# A nanobody on the strand edge and neighboring helix of a Roadblock/LAMTOR2 domain

The most distinctive residue of this site is a glutamate: a lone acidic side chain on a helix, beside a largely hydrophobic surface. The target is a Roadblock/LAMTOR2 domain-containing protein from a Deltaproteobacteria bacterium, and the binder is a nanobody. The structures here, and the verdict on every sequence change, are computed by a structure prediction model, not measured, so whether any of these designs really binds is unknown.

Target sequence: MSKLPDRRRRRSHDVFEAIGFQLQACTEDAGLDAMVVADEDGLCLAAAGPADRCGEIAAHLPILGRQPGGFRGVLLADDGGIPADVQRFLIDGSELYVCAIGGDEDLRARQIARSIRGCARILASV

Starting nanobody: QVQLVESGGGLVQAGGSLRLSCAASGSLSSIDFFGWYRQAPGKQRELVAAITRSGILIYADSVKGRFTLSRDNAKNTVYLQMNSLKPEDTAVYYCNVLKGGFYWGQGTQVTVSS

Structure prediction before any mutation:
């Protein structure tokens, strides 16, 4: 991503903004607390939820998403735990990671699958 | 450079408890990630519990509410308190640190009999 020309870099920004809008729709439709997409280095590419928290979560997604079958568990902070699912997926040979936070297990799984399909559609349009 | 030594494994009956320890030979300050992993026979190594640089605790669903990760900075040691143990918790448990690279201990065997 960092080696794209300036025009391609601006185009990539528009693509990840579109992914962010889709994550927001997924999050709202399922009553989740957040969704985050990160690259293999843990850079937040798109998110729905509090920006500073999503950036922190993104940094750990490559570790969590590389677990066998992905990661399903609880993130515990000062004020309690919240369920989270993390999955790794591939777009054109690039590793990406998606996280869904909150809600129930079936809703997180459905919105993860929806988000992966959306990322594939949006990234294929460039 | 960080060297990690796990201890506290053993044989215990289902419903019992064990406390694993991971002692580090280098400072644990400024680590990016501290994790406990386990590997059962014929299975891939999986993350069980972790603590991030910012202090977020992470637990896999299979152990949430039963396992507790804690840290003693004075002893440069991290613990995994394992309660309500089940036969499916039987595995070799490894501690792991991410600090510029991944560092692994040699592992400690936990066996839970029914």

Residues are numbered sequentially along each chain. The glutamate is target E56. Its helix also carries H60, I63 and L64, and a strand running from F71 to L76 lies next to it, with Q67 and P68 in the loop between.

In the starting model, binder CDR2 lies along that strand. Backbone hydrogen bonds pair binder L57 with target L76, Y59 with V74, and D61 with R72. Binder I58 packs against L64, F71 and L75, while S54 hydrogen-bonds to E56. On the helix, binder T52 meets H60 and F33 meets I63. Framework residues Q44, L47 and K64 contact P68, Q67 and V74. This is the first template.

## CDR1 and CDR2 around H60

The first variant changes one CDR1 residue. If D32T is made, the binder is predicted to bind the target far worse. D32 sits at the margin of H60, and T32 does the same, while binder F102 gains a contact with I63. Losing a negative charge near a histidine may cost something, but the contacts alone don't account for so large a drop. The template is unchanged.

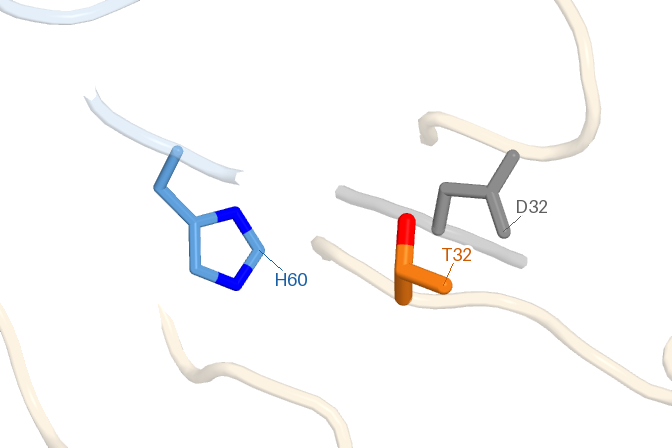
The D32T mutation near target residue H60, with the old side chain in gray, the new one in orange and the target in blue. Here and below, any dashes link polar atoms that lie close in one sampled model; a bond that most other predictions lack is treated as absent in the text.

The next variant combines D32E in CDR1 with L57W and Y59F in CDR2. When D32E/L57W/Y59F is modeled, the complex with the target is predicted to be destabilized. Yet W57 and F59 keep their predecessors' backbone bonds to L76 and V74 and still pack against L76. E32 remains marginal to H60, and S54, I56 and F102 gain contacts with E56, L75 and I63. Nothing in these contacts explains the loss, and no single mutation can be blamed. The template stays.

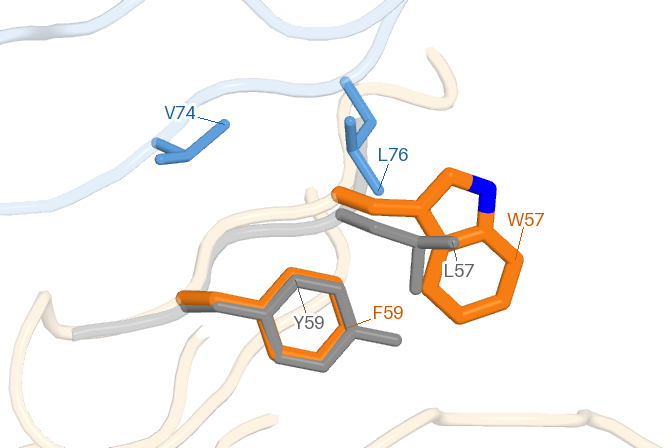
The Y59F and L57W mutations beside target residues V74 and L76.

D32E returns, now with T52V. It would seem that D32E/T52V leaves predicted affinity for the target lower. V52 still packs against H60, as T52 does, but E32 loses even the slight contact D32 has there. That small loss may contribute, though the pair doesn't show which mutation matters. The template is kept.

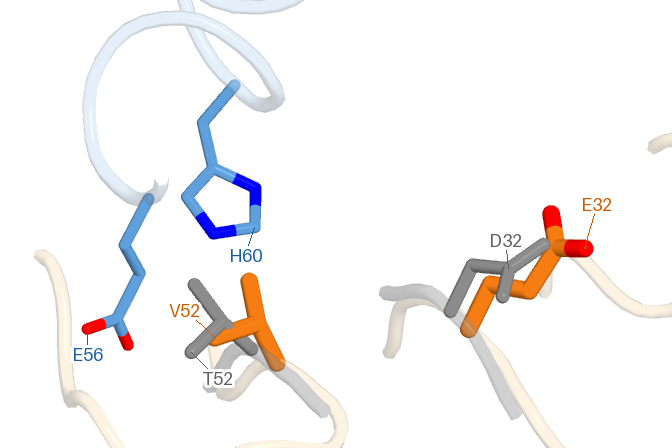
The T52V and D32E mutations near target residues E56 and H60.

Three contact residues change together in F33Y/T52Q/L57Q. With these mutations, the binder appears, in the prediction, to bind the target much less tightly. In the template these positions meet I63, H60 and L76. The variant has no reliably predicted placement, so its new contacts can't be read. Putting polar glutamine where leucine faces L76 is a plausible part of the problem, but the three effects aren't separated. The template stands.

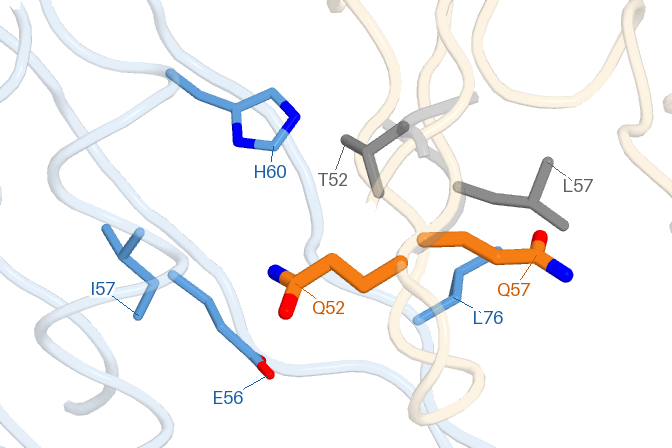
The L57Q and T52Q mutations, with target residues E56, I57, H60 and L76.

## CDR2 along the strand

Y59I is a single mutation on the stretch of CDR2 that pairs with the strand. Put simply, Y59I is predicted to make this binder stick to the target less tightly. I59 keeps the backbone bond to V74 and the packing against L76, while framework L47 loses its packing on Q67. Isoleucine has neither the ring nor the hydroxyl of tyrosine, and their loss may matter even with the main contacts intact. The template remains.

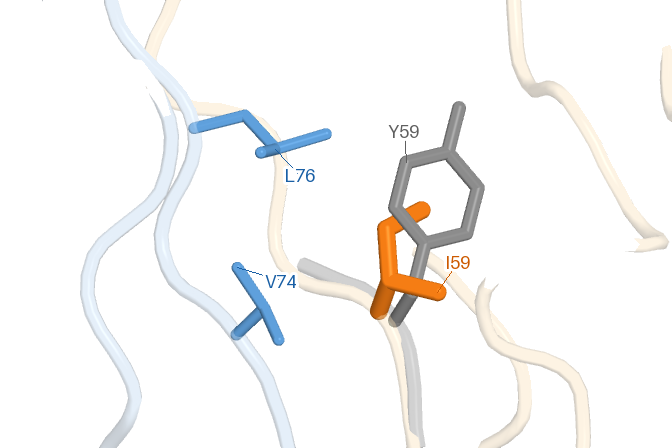
The Y59I mutation beside target residues V74 and L76.

The next variant joins I56L and Y59W in CDR2 to L98F in CDR3. If the binder takes on I56L/Y59W/L98F, its predicted engagement with the target will likely be severely impaired. In the template, I56 makes only slight contacts with R53, E56, L75 and L76, and L98 grazes I63. The model can't settle where the variant sits, so these contacts have no dependable successors. Added bulk at positions 59 and 98 may be hard to accommodate, but the cause isn't isolated. The template carries on.

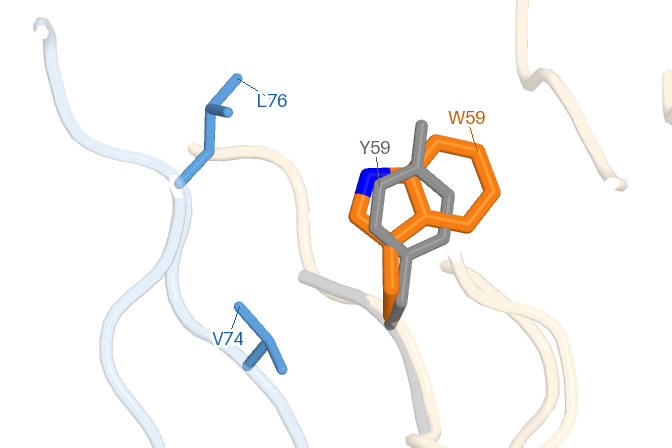
The Y59W mutation beside target residues V74 and L76.

## CDR1 against the helix

I31A trims a CDR1 residue that has no steady contact with the target. If I31A is made, the binder is predicted to bind the target worse. A31 has no steady contact either, and F102 even gains one with I63. The interface therefore offers no explanation for the loss. The template is unchanged.

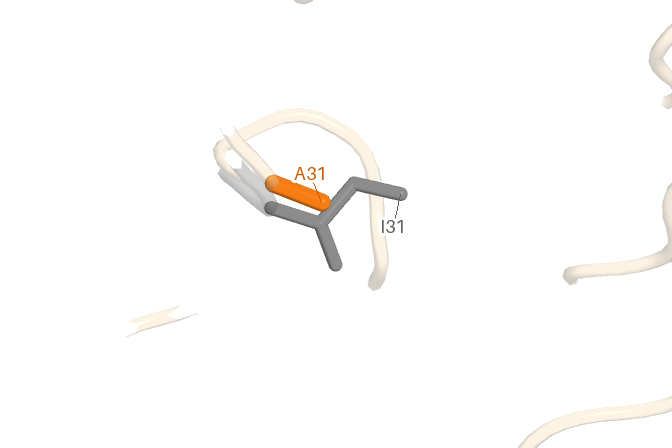
The I31A mutation, with no target residue close enough to be drawn.

S29A/F33W/T52V alters two CDR1 residues and one in CDR2. When these mutations are modeled, the complex with the target is predicted to be stabilized. F33 packs against I63 alone, whereas W33 reaches both H60 and I63. V52 keeps the H60 contact, residue 29 stays clear of the target, and F102 now packs against I63. The larger aromatic surface of tryptophan may help, although the three mutations aren't tested apart. All three are carried forward in a new template.

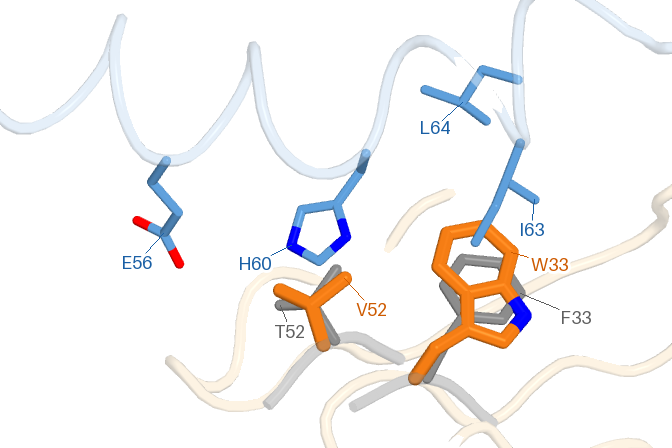
The F33W and T52V mutations near target residues E56, H60, I63 and L64.

## E56 and the L76 end of the strand

L57I exchanges one hydrophobic side chain for another of the same size. It would seem that L57I leaves predicted affinity for the target far lower. The backbone bonds to L76 survive, but the side-chain packing against L76 disappears. Since this is the only mutation, the lost hydrophobic contact is a reasonable explanation: similar size and greasiness don't guarantee the same fit. The template stays with leucine.

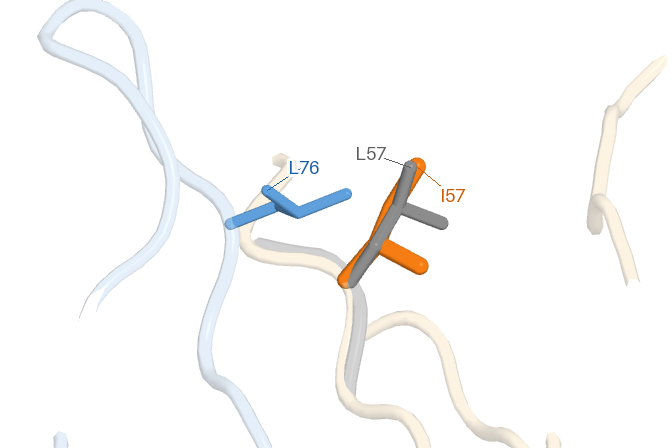
The L57I mutation beside target residue L76.

S54R/G55V changes two neighbors in CDR2. With these mutations, the binder appears, in the prediction, to bind the target much less tightly. S54 hydrogen-bonds to E56 in the template, and G55 lies at the edge of L76. A positive arginine might be expected to attract E56, but the variant isn't placed reliably enough to show such a contact. Both new side chains are much larger than the old, which may prevent a good fit. The template is retained.

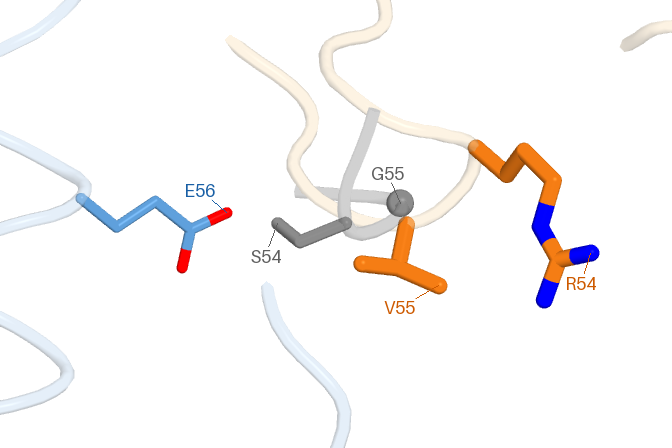
The G55V and S54R mutations near target residue E56, with the variant laid onto the earlier design's pose.

V52I/S54D/Y59F spreads three changes across CDR2. Put simply, these mutations are predicted to make the binder stick to the target far less tightly. I52 still packs against H60, and F59 keeps both the bond to V74 and the contact with L76. D54, however, loses the hydrogen bond to E56, plausibly because two negative charges repel. The other mutations may also contribute. The template doesn't change.

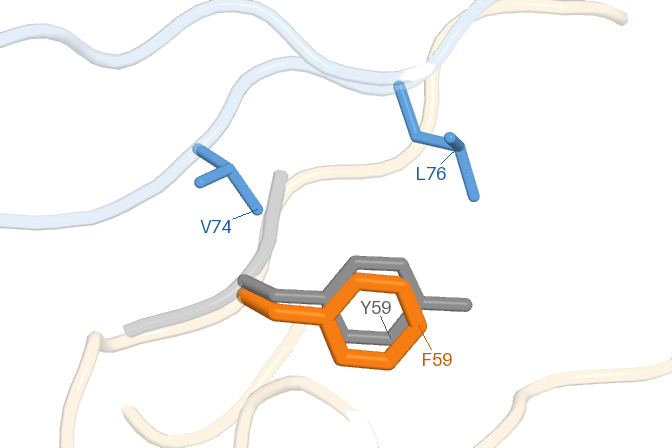
The Y59F mutation beside target residues V74 and L76.

S54P tests position 54 by itself. If the binder takes on S54P, its predicted engagement with the target will likely be severely impaired. Serine's hydroxyl can take part in a hydrogen bond with E56; proline's side chain can't, which is a likely reason for the loss. The variant's predicted placement is too uncertain to show what replaces that bond. The template keeps S54.

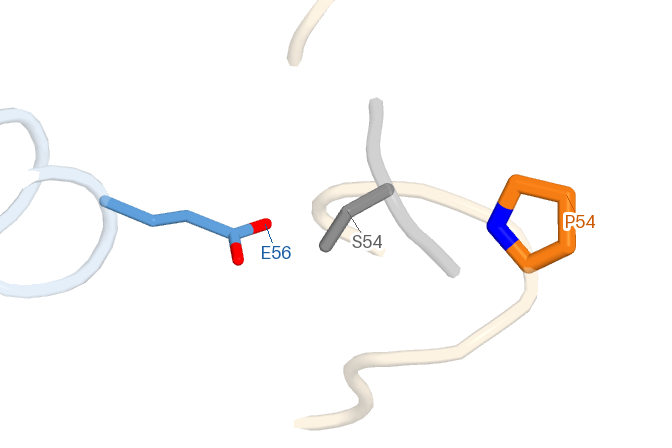
The S54P mutation near target residue E56, with the variant laid onto the earlier design's pose.

## CDR3 beside I63

F102N replaces an aromatic CDR3 residue with a polar one. If F102N is made, the binder is predicted to bind the target far better. F102 packs against I63, while N102 has no steady target contact. The gain therefore comes despite a lost hydrophobic contact, and the interface doesn't explain it. What the single mutation does show is that the model doesn't need F102 on I63. N102 enters the new template.

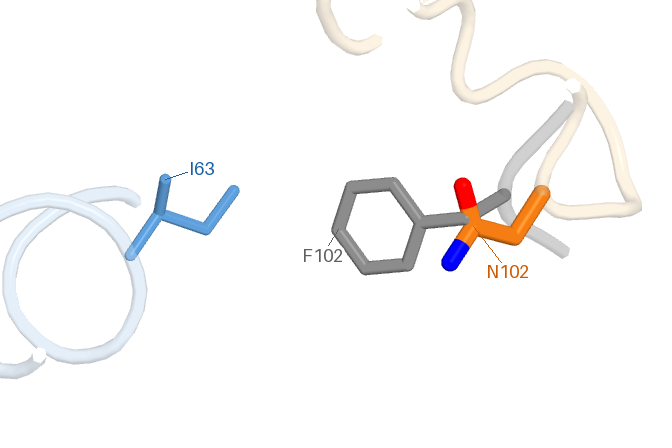
The F102N mutation near target residue I63.

## CDR1 and CDR2 on the L75 side

S54D/I58L changes the E56 contact and a hydrophobic contact together. When the pair is modeled, the complex with the target is predicted to be strongly destabilized. S54 bonds to E56 in the template, and I58 packs against L64, F71 and L75. No dependable arrangement emerges for the variant. Aspartate near E56 again invites charge repulsion, but I58L could also be at fault. The template is kept.

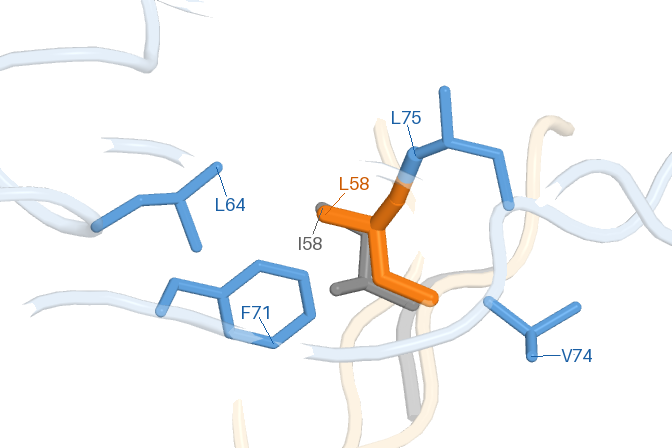
The I58L mutation among target residues L64, F71, V74 and L75.

L28I is a small change in CDR1. It would seem that L28I leaves predicted affinity for the target about where it was. Neither side chain makes steady contact with the target, and both are hydrophobic, so a neutral result is unsurprising. The template retains L28.

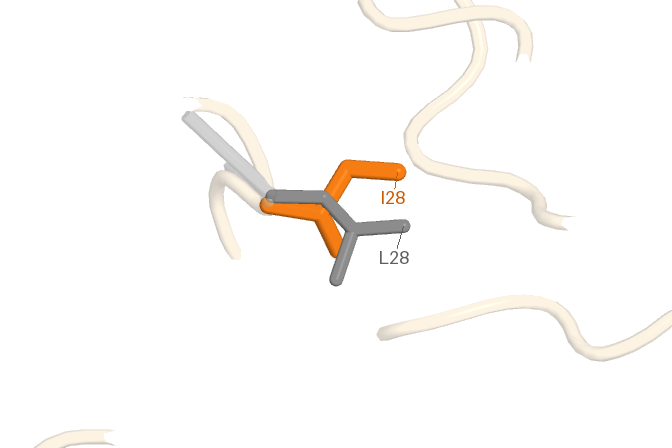
The L28I mutation, with no target residue close enough to be drawn.

I31A/I56L pairs a CDR1 trim with a CDR2 exchange. With these mutations, the binder appears, in the prediction, to bind the target more tightly. I56 only skims E56, L75, L76 and A77, whereas L56 packs firmly against L75. That hydrophobic contact may underlie the gain. Residue 31 still doesn't touch the target, and its share is unresolved, since I31A alone is predicted to weaken the starting design. Both mutations join the template.

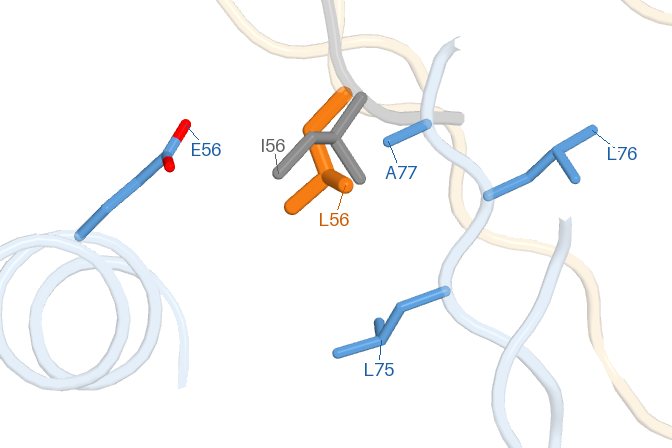
The I56L mutation near target residues E56, L75, L76 and A77.

L56V/I58V shortens one CDR2 side chain and trims another. Put simply, these mutations are predicted to make the binder stick to the target far less tightly. L56 packs against L75 in the template, and I58 against F71 and L75. The variant's position can't be predicted dependably. Valine is smaller than either original residue, so lost hydrophobic surface is a plausible cause, though the two positions aren't separated. The template keeps L56 and I58.

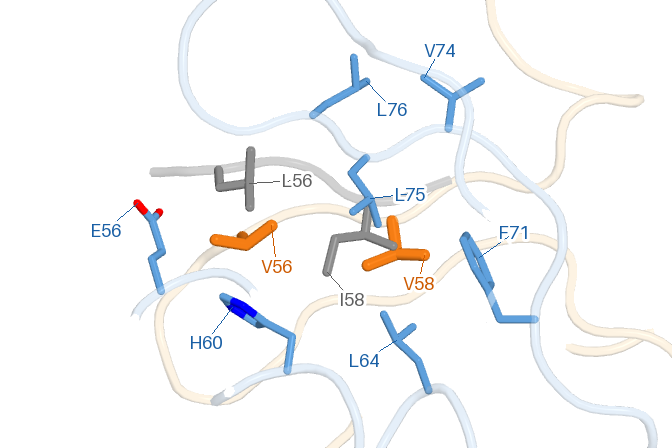
The L56V and I58V mutations among target residues E56, H60, L64, F71, V74, L75 and L76.

The best design overall is thus the template carrying S29A, I31A, F33W, T52V, I56L and F102N, with a large predicted improvement over the start.

Final nanobody: QVQLVESGGGLVQAGGSLRLSCAASGSLASADWFGWYRQAPGKQRELVAAIVRSGLLIYADSVKGRFTLSRDNAKNTVYLQMNSLKPEDTAVYYCNVLKGGNYWGQGTQVTVSS

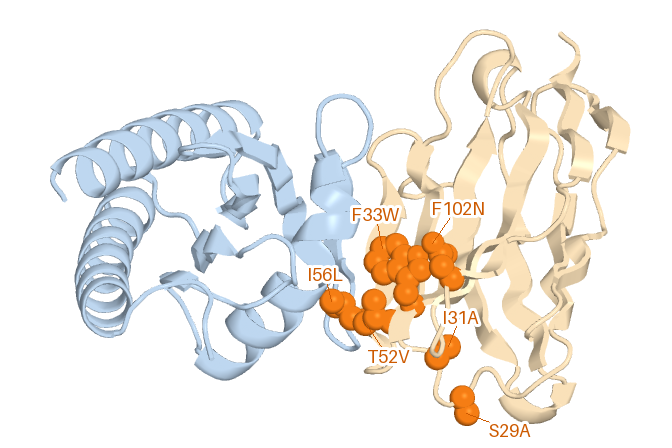
The whole final complex, with the target in pale blue, the binder in pale orange and the side chains that differ from the start as orange spheres.

## What this target wants from a binder

The predictions favor a CDR2 that pairs with the target strand and covers it with well-fitted hydrophobic side chains. Leucine at 57 is the clearest case, because isoleucine alone loses the L76 packing and fares far worse. Leucine at 56 and isoleucine at 58 suit L75 and F71 in the best model, though their replacements were tested only in combination. Tyrosine is the safest choice at 59: isoleucine alone is worse, and variants with phenylalanine or tryptophan also lose ground alongside other changes.

Next to E56, the predictions favor a small side chain that can hydrogen-bond, namely S54. Proline alone is strongly disfavored, and aspartate and arginine appear only in variants that fare far worse. Near H60 and I63, a broad aromatic at 33 and a compact valine at 52 belong to the best design, but their separate contributions remain unknown. D32 is best left alone, since threonine is far worse and glutamate appears only in losing combinations.

Contact alone is a poor guide. Asparagine at 102 gives up a contact and is still strongly favored, while several variants keep their strand bonds and score worse. Framework residues Q44, L47, D61 and K64 also support the modeled interface, with L47 and D61 making backbone hydrogen bonds to Q67 and R72. They were never varied, so keeping them is the cautious choice, not a tested rule.